Nanobody substitutions against an Aha1-like domain

This site poses a problem of mixed chemistry. Aromatic and aliphatic side chains lie among glycine-containing loops and charged residues, so a binder has to cover nonpolar surface while accommodating polar groups that would otherwise face water. The target is an Activator of Hsp90 ATPase homologue 1/2-like C-terminal domain-containing protein from unclassified Mycoplasmatota, possibly just one domain of it, and the binder is a 112-residue nanobody. All structures and binding outcomes here come from computation, and none has been measured.

Target sequence: MMKYKVDLLIDAPIEDVFELYTTQEHFENWEIGLKRIESEVLDIFSKDSVSYLIFDNHGQEMKMKMTIKDKIEPDYLDVVYEVAGAYNRCKNKFFQENGQTLWVMDVEFVFDKDMGIPIERFIEKTKSGMDIFKHYVIEQQMKK

Starting nanobody: EVQLVESGGGLVQAGGSLRLSCVASGIISELAVRAWYRQPPGNERDWVATIIATRLLYADSVKGRFTVSRDNAKNTLYLQMNSLEPEDTATYYCWDAVNDIWGQGTLVTVSS

Backbone model:
Amino acid sequence: MMKYKVDLLIDAPIEDVFELYTTQEHFENWEIGLKRIESEVLDIFSKDSVSYLIFDNHGQEMKMKMTIKDKIEPDYLDVVYEVAGAYNRCKNKFFQENGQTLWVMDVEFVFDKDMGIPIERFIEKTKSGMDIFKHYVIEQQMKK
Amino acid sequence: EVQLVESGGGLVQAGGSLRLSCVASGIISELAVRAWYRQPPGNERDWVATIIATRLLYADSVKGRFTVSRDNAKNTLYLQMNSLEPEDTATYYCWDAVNDIWGQGTLVTVSS
Repeated sequence: MMKYKVDLLIDAPIEDVFELYTTQEHFENWEIGLKRIESEVLDIFSKDSVSYLIFDNHGQEMKMKMTIKDKIEPDYLDVVYEVAGAYNRCKNKFFQENGQTLWVMDVEFVFDKDMGIPIERFIEKTKSGMDIFKHYVIEQQMKK
Repeated sequence: EVQLVESGGGLVQAGGSLRLSCVASGIISELAVRAWYRQPPGNERDWVATIIATRLLYADSVKGRFTVSRDNAKNTLYLQMNSLEPEDTATYYCWDAVNDIWGQGTLVTVSS
């Protein structure tokens, strides 16, 4: 089991950040490689919803199960992502900081087998993904 | 039963390139977690690169020089190795984390 925290400051109000993070249309725009979402519910970010994310993973489709464990507007989203052999839970916390939003992600990975991968590699990928969303938020702010 | 067979190893001069292949036979029900490891002569097995779902992860020593890819139609995982250095000399193994299965390894020798 691997656990770590990453934080990032976004130059936007908490309500704007949270809305962009929890809106399917926006999620489909910023999430790299996401081809489509298969879901039986209208709001894929509603508490207890289960959806399947279909990615273009380096030349093939890959299906990832996404479960929303909890959502508290405007400052908390608890999400589980699952594929065969790997479980990833992300508890997203948002804090209003002088007109900006501090985004803190508590990350947990559970693997079926220990892979001996340094935790820094996972932290780097998490930060990279958070930066992508941050840039998307800034772009959306400019369109207003 | 799933078996993994690596190929593509050989002798190459420093600065050169090689592409390793890992062919899986049998039914691979999930391709979410697969990896490359290497064992330098006289040393322990070291992690090289992993695919976990959509994440590509590389050891610092190979980042920027090695690229993992796959061909789903051929059940093949690739390791493209560029700008090879003598320190890359090792037996390279592929691993399927879901089934906990290793290949036999393929030897890569990088000469100066």

Numbering runs sequentially along each chain, with no antibody scheme. In the starting model, the binder's CDR2 meets the target's strands and the helix bearing R121, F122 and K125. CDR1 lies near target V83 and M115, and CDR3 reaches target A84, K113 and M115. Every substitution is in the binder, and each mutant is compared with the parent sequence, meaning the best design up to that point.

Our calculations indicate that T54Q/Y58R disfavors complex formation with the target. In the parent, CDR2 residue T54 rests against target F55, and its neighbor Y58 only grazes target R121. The mutant has no reliable modelled placement, so its contacts cannot be read. An arginine near target R121 could be repelled, but the effects of the substitutions cannot be separated. The parent sequence stays.

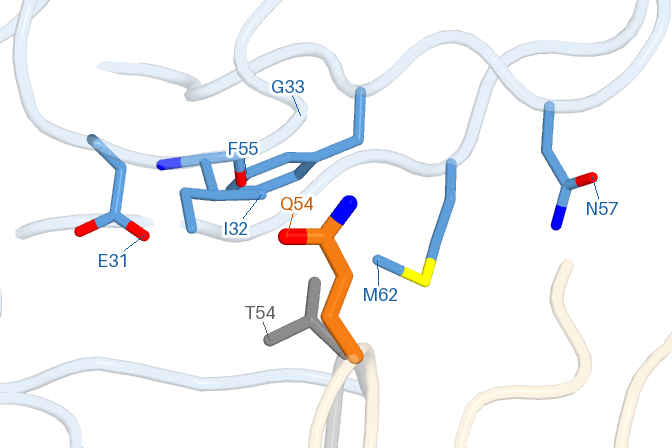
T54Q, with the old side chain in gray, the new one in orange and target residues, including F55, N57 and M62, in blue. Here and below, any dashes link polar atoms that lie close in one sampled model; the discussion ignores those that don't recur across predictions.

With I52F, the binder is predicted to bind the target less tightly. I52, in CDR2, sits among target F111, M115 and F122, whereas the phenylalanine mutant yields no trustworthy arrangement of the complex. A rigid ring may be too large for this nonpolar space, though no contacts are available to confirm it. Isoleucine is retained.

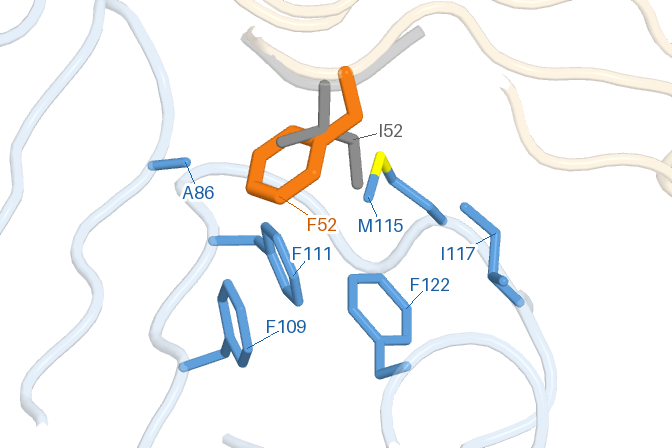
I52F beside target F111, M115 and F122.

The complex between the target and the A53F mutant is predicted to be tighter than that of the parent sequence. In CDR2, A53 touches target M62 and V83, with a backbone hydrogen bond to target N57. Phenylalanine reaches much farther, meeting target M64, Y81, E82, V83, A86, Y87, N88 and F109. The ring appears to fill a largely nonpolar pocket that a methyl group leaves vacant. A53F is carried forward.

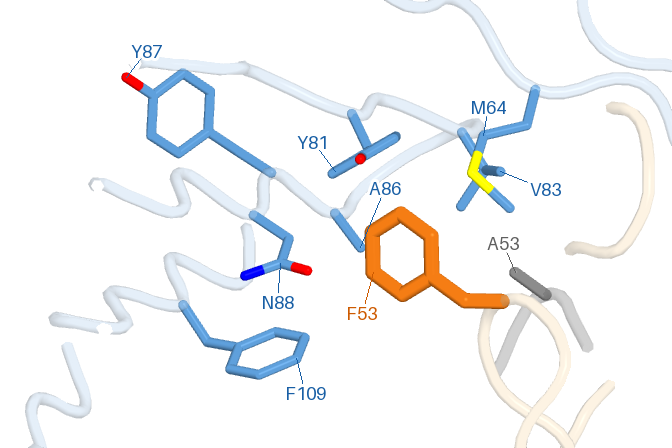
A53F with target M64, Y81, V83, Y87 and F109.

When V33I/R55M is introduced, the modelled complex is tighter. V33, in CDR1, has no persistent contact in this parent, while isoleucine reaches target G85. In CDR2, R55 lies against target F109 and K125 and hydrogen-bonds to target T126 and the F122 backbone. Methionine gives up those bonds but lies against F109, F122 and K125, as binder I52 loses touch with F122. An uncharged chain may suit these aromatic surroundings, although either substitution could account for the gain. Both enter the parent sequence.

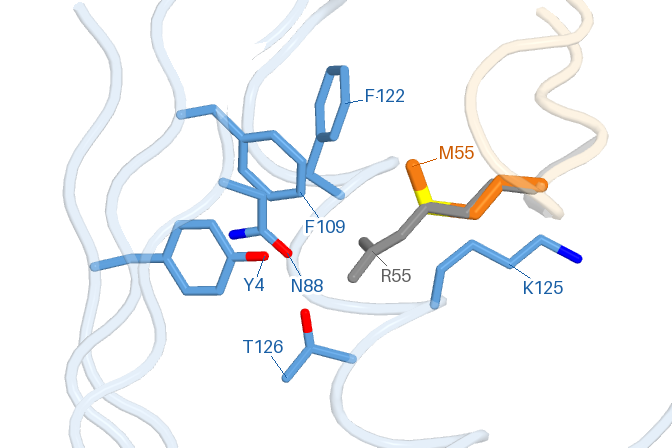
R55M with target F109, F122, K125 and T126.

Our calculations indicate that A32S favors complex formation. A32, in CDR1, only brushes target A84. Serine settles against target V83 and forms a hydrogen bond to the A84 backbone. A hydroxyl plausibly suits this spot because it can satisfy a main-chain polar group while adding little bulk. The parent sequence now includes S32.

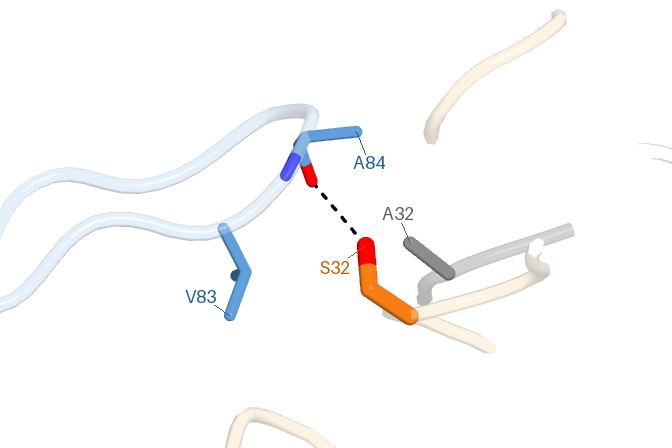
A32S next to target V83 and A84.

With F53L, the binder is expected to bind much less tightly. Leucine keeps the contacts with target M64, V83 and F109 but loses Y81, E82, A86, Y87 and N88, along with the backbone bond to target N57. Binder S32 also releases target V83 and A84, while binder L31 moves against target K63 and V83. Hydrophobicity alone seems insufficient here, and the pocket probably needs the length and flat face of the ring. F53 stays.

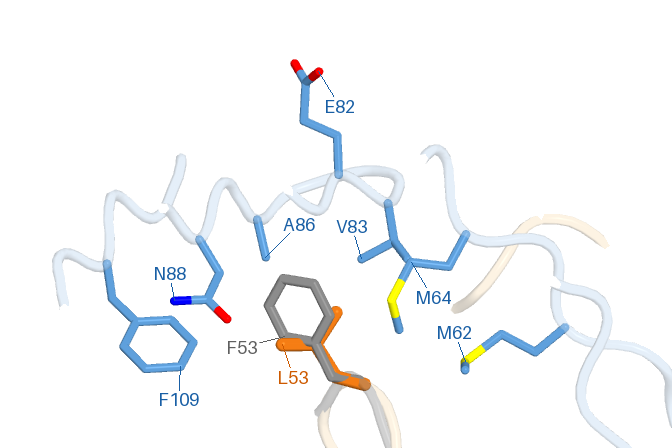
F53L with target M64, V83, A86 and F109.

The complex with the M55S/L56W mutant is computed to be far weaker than that of the parent sequence. Serine keeps target K125 but no longer reaches the F109 and F122 rings that methionine covers. Next along CDR2, tryptophan preserves leucine's contact with target H58 and adds a hydrogen bond to it, but the backbone bond to target K125 disappears. Uncovered aromatic surface and a displaced loop are both plausible causes. Neither substitution is kept.

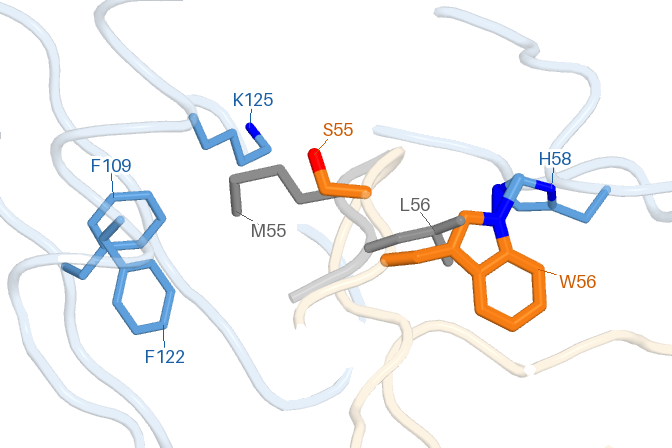
M55S/L56W with target H58, F109, F122 and K125.

When I51H/L57E is introduced, the predicted complex is much weaker. In CDR2, histidine hydrogen-bonds to target N57, which I51 scarcely reaches. L57 is nestled among target I117, R121, F122 and K125, while glutamate retains only R121, forming a salt bridge. Binder S32 also loses its bond to target A84. The new polar interactions apparently fail to repay the lost nonpolar contact and the cost of shedding water. The parent sequence is unchanged.

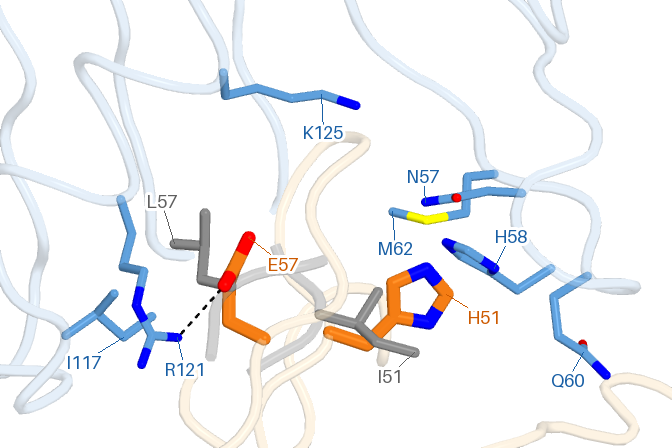
I51H/L57E with target N57, I117, R121 and K125.

Our calculations indicate that I33R strongly disfavors complex formation. Arginine keeps isoleucine's contact with target G85 and adds hydrogen bonds to the target's A84 and G85 backbone and a salt bridge to target D112. However, binder S32 loses its bond to A84, and framework R70 loses a main-chain bond to target H58. The arginine may compete with S32 and be costly to desolvate, so extra polar contacts need not mean a gain. I33 remains.

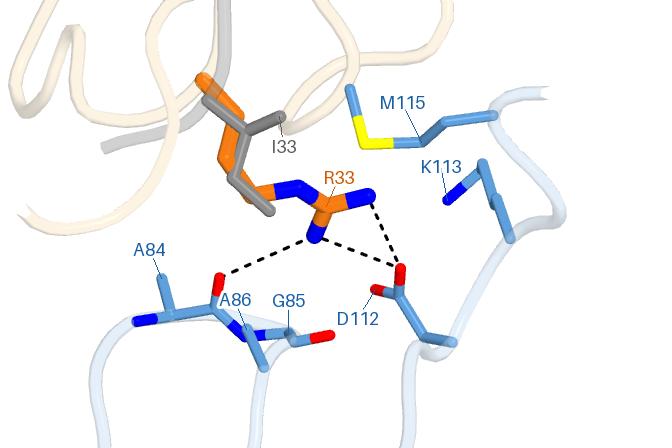
I33R with target A84, G85 and D112.

With I33L/L57F, the binder is predicted to bind less tightly. L33 extends beyond target G85 to A86 and M115, and F57 meets the same target residues as leucine does. Elsewhere, the hydrogen bonds from binder S32 to target A84 and from framework Y37 to target M115 are lost. The new shapes may shift the nanobody enough to break these bonds, though neither substitution can be singled out. Both are set aside.

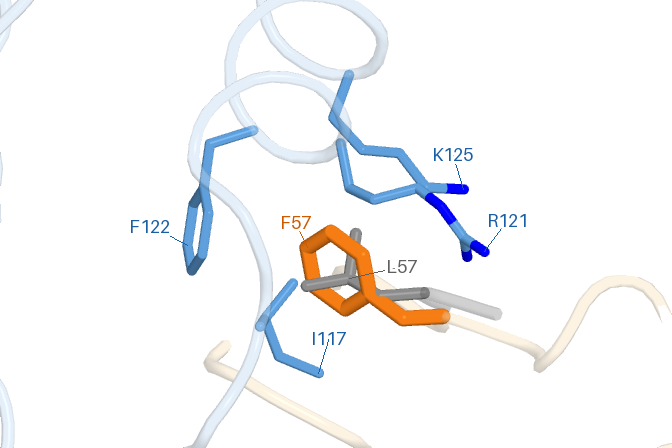
L57F with target I117, R121, F122 and K125.

The modelled complex with the L57Y mutant is weaker than that of the parent sequence. Tyrosine touches target I117, R121, F122 and K125, just as leucine does, so the local contacts do not explain the result. Farther off, framework W47 loses target R121, and binder F53 loses target Y81 and its bond to target N57. The larger ring may push neighboring residues out of position. Leucine is kept.

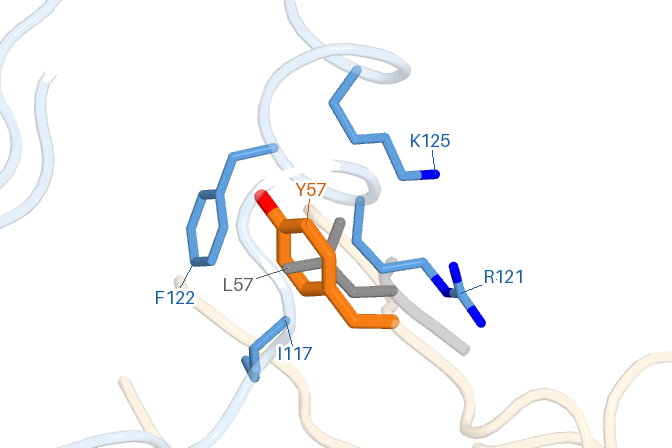
L57Y with target I117, R121, F122 and K125.

When I51F/I52A is introduced, the computed complex is far weaker. F51, like isoleucine, hardly reaches target N57. I52 contacts target A86, F111 and M115 in this parent, whereas alanine holds no lasting contact. Binder F53 also loses its bond to target N57, and binder L56 leaves target H58. Alanine may leave a cavity, or the ring at 51 may distort CDR2. The parent sequence stands.

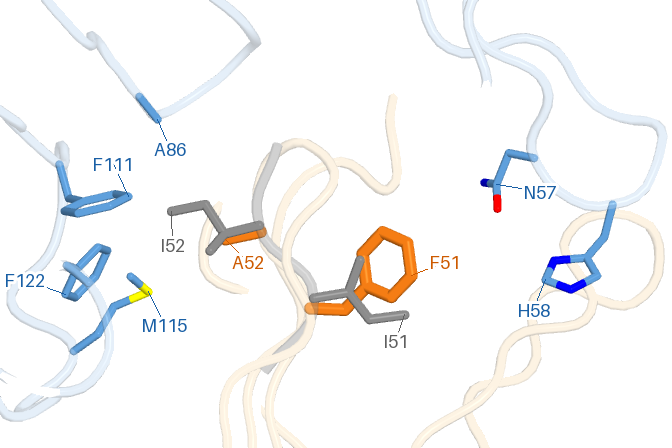
I51F/I52A with target N57, A86, F111 and M115.

Our calculations indicate that M55F/L57G strongly disfavors complex formation. Phenylalanine at 55 keeps target F122 and K125 but exchanges F109 for R121. Glycine at 57 abandons all of leucine's contacts, and binder L56 loses its backbone bond to target K125. Removing the leucine probably bares the target's helix and loosens the binder's backbone, although the ring at 55 may also contribute. Neither is adopted.

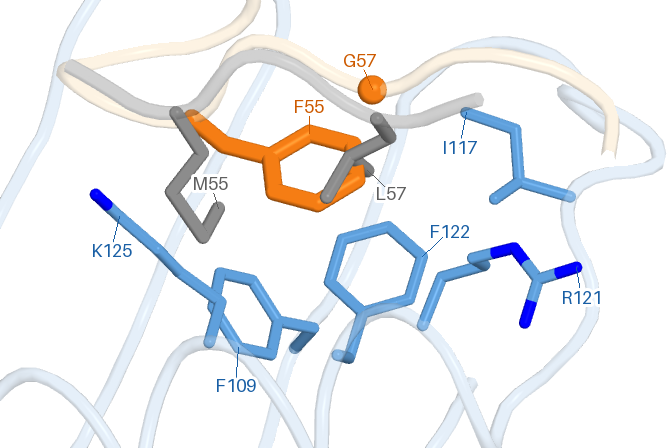
M55F/L57G with target F109, I117, R121, F122 and K125.

With I33F/L56E, the binder is expected to bind less tightly. F33 spreads from target G85 onto A86, F111 and M115. E56 hydrogen-bonds to target N57 but gives up leucine's contact with target H58 and its backbone bond to K125. Binder S32 and F53 lose their hydrogen bonds, and binder I52 loses target M115. The added contacts seem to come at the expense of established ones, and the parent sequence is retained.

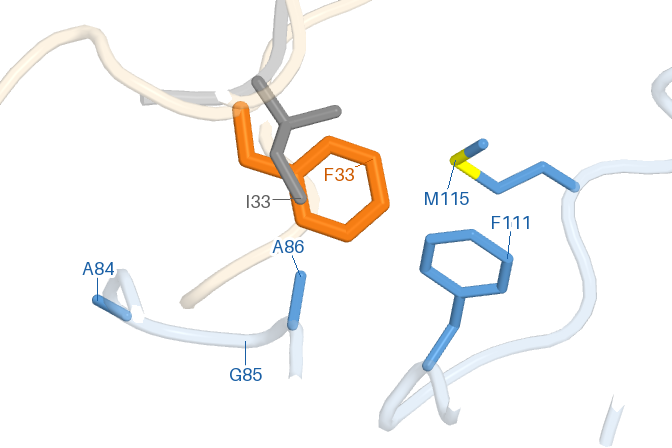
I33F with target G85, A86, F111 and M115.

The complex with the L57V mutant is predicted to be much weaker than that of the parent sequence. Valine still meets target I117, R121 and K125 but falls short of F122, and a new backbone bond from binder Y58 to R121 does not compensate. Since tyrosine reaches F122 and also fares worse than leucine, this position seems to require both sufficient reach and a compact shape. L57 stays.

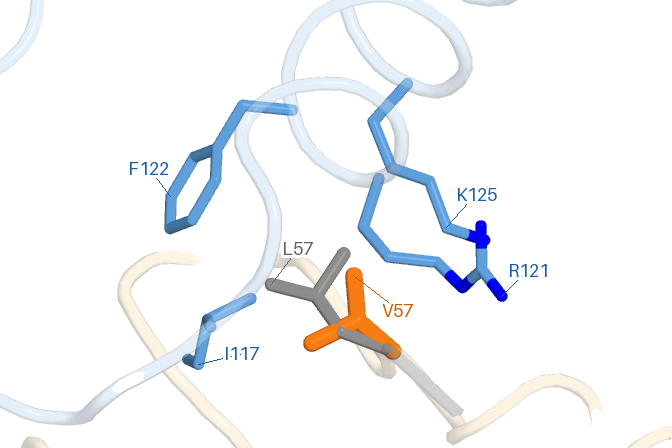
L57V with target I117, R121, F122 and K125.

When L31R/I52V is introduced, the modelled complex is tighter. In CDR1, arginine only skims target Q60, as leucine does. V52 lightly touches target A86, F111 and F122, where isoleucine makes firmer contact with A86, F111 and M115, and framework R70 loses its main-chain bond to target H58. These contacts do not explain the gain. Valine might relieve crowding, or arginine might suit an exposed position, but neither is tested alone. Both are carried forward.

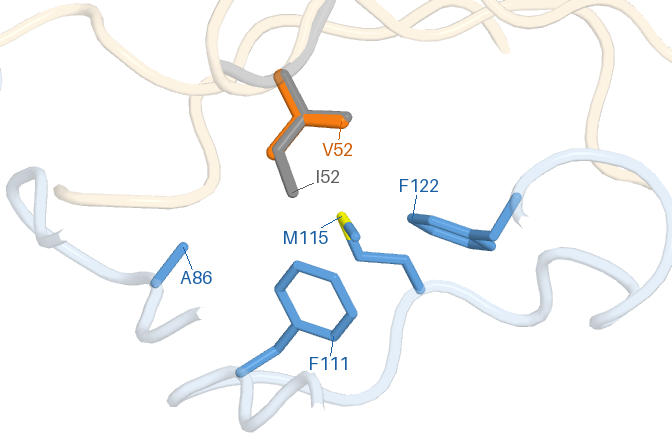
I52V with target A86, F111, M115 and F122.

Our calculations indicate that V98F strongly disfavors complex formation. V98, in CDR3, rests on target A84, while phenylalanine finds no stable partner. Binder E30 also loses A84, and binder S32 loses both target V83 and its bond to A84. The ring seems to dislodge CDR1 from this target loop without offering anything in return. Valine is retained.

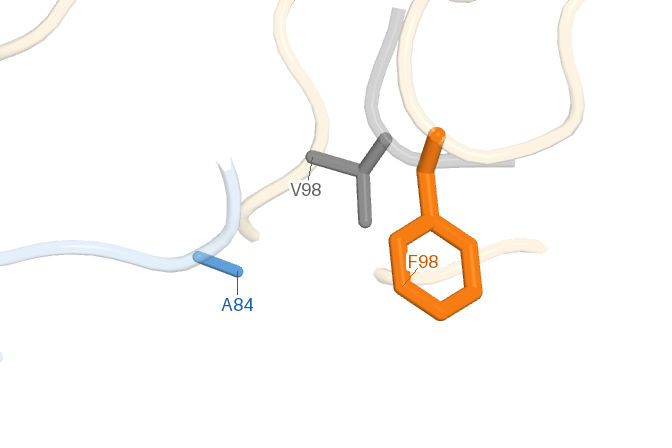
V98F near target A84.

With S32F, the binder is predicted to bind far less tightly. Serine's contact with target V83 and hydrogen bond to A84 give way to a ring lying against target Q60 and M62, and binder E30 loses A84 as well. Phenylalanine has no hydroxyl and is probably too large for the space that serine occupies. The parent sequence keeps S32.

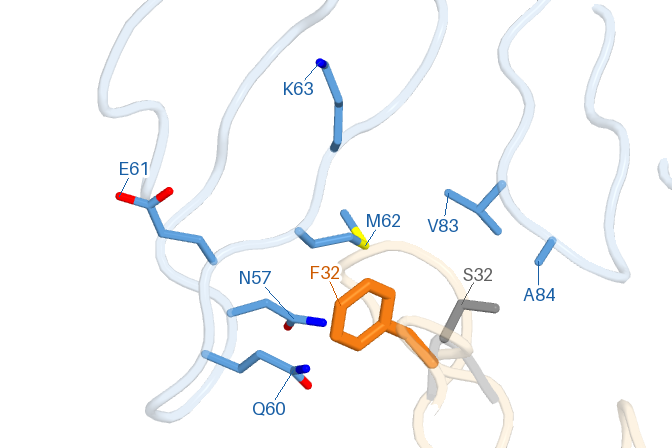
S32F with target Q60, M62, V83 and A84.

The best design overall carries L31R/A32S/V33I/I52V/A53F/R55M. It is predicted to bind far more tightly than the starting nanobody, and its interface is modelled with confidence.

Final nanobody: EVQLVESGGGLVQAGGSLRLSCVASGIISERSIRAWYRQPPGNERDWVATIVFTMLLYADSVKGRFTVSRDNAKNTLYLQMNSLEPEDTATYYCWDAVNDIWGQGTLVTVSS

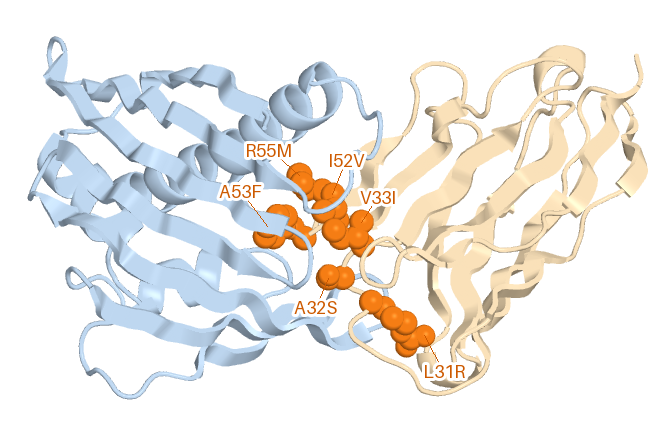
The final complex, with the target in pale blue, the binder in pale orange and the side chains that differ from the start as orange spheres.

The predictions favor a binder whose CDR2 fits the target's nonpolar surface closely. Position 53 does best with phenylalanine in the pocket lined by target M64, Y81, V83 and F109, where alanine and leucine appear too small. Position 57 favors leucine against target I117, R121, F122 and K125. At the target's V83 and A84, the preference is for a small hydrogen-bonding serine at binder 32 and a compact valine at binder 98.

Methionine at binder 55, isoleucine at 33, valine at 52 and arginine at 31 belong to the favored design, but each arrives with another substitution, so their individual benefits are less certain. Binder L56 holds target H58 and K125. Around this core, the model retains framework W47 against target I117, P118 and R121, framework Y37 and CDR3 W95 at target M115, and salt bridges from binder D60, K63 and D100 to target R121, E124 and K113, respectively, all at positions left untested.

The predictions argue against phenylalanine at binder 32, 52 or 98, arginine at 33, and either shortening or enlarging L57. They also caution against new contacts that displace existing hydrogen bonds, particularly the one between binder S32 and the backbone of target A84.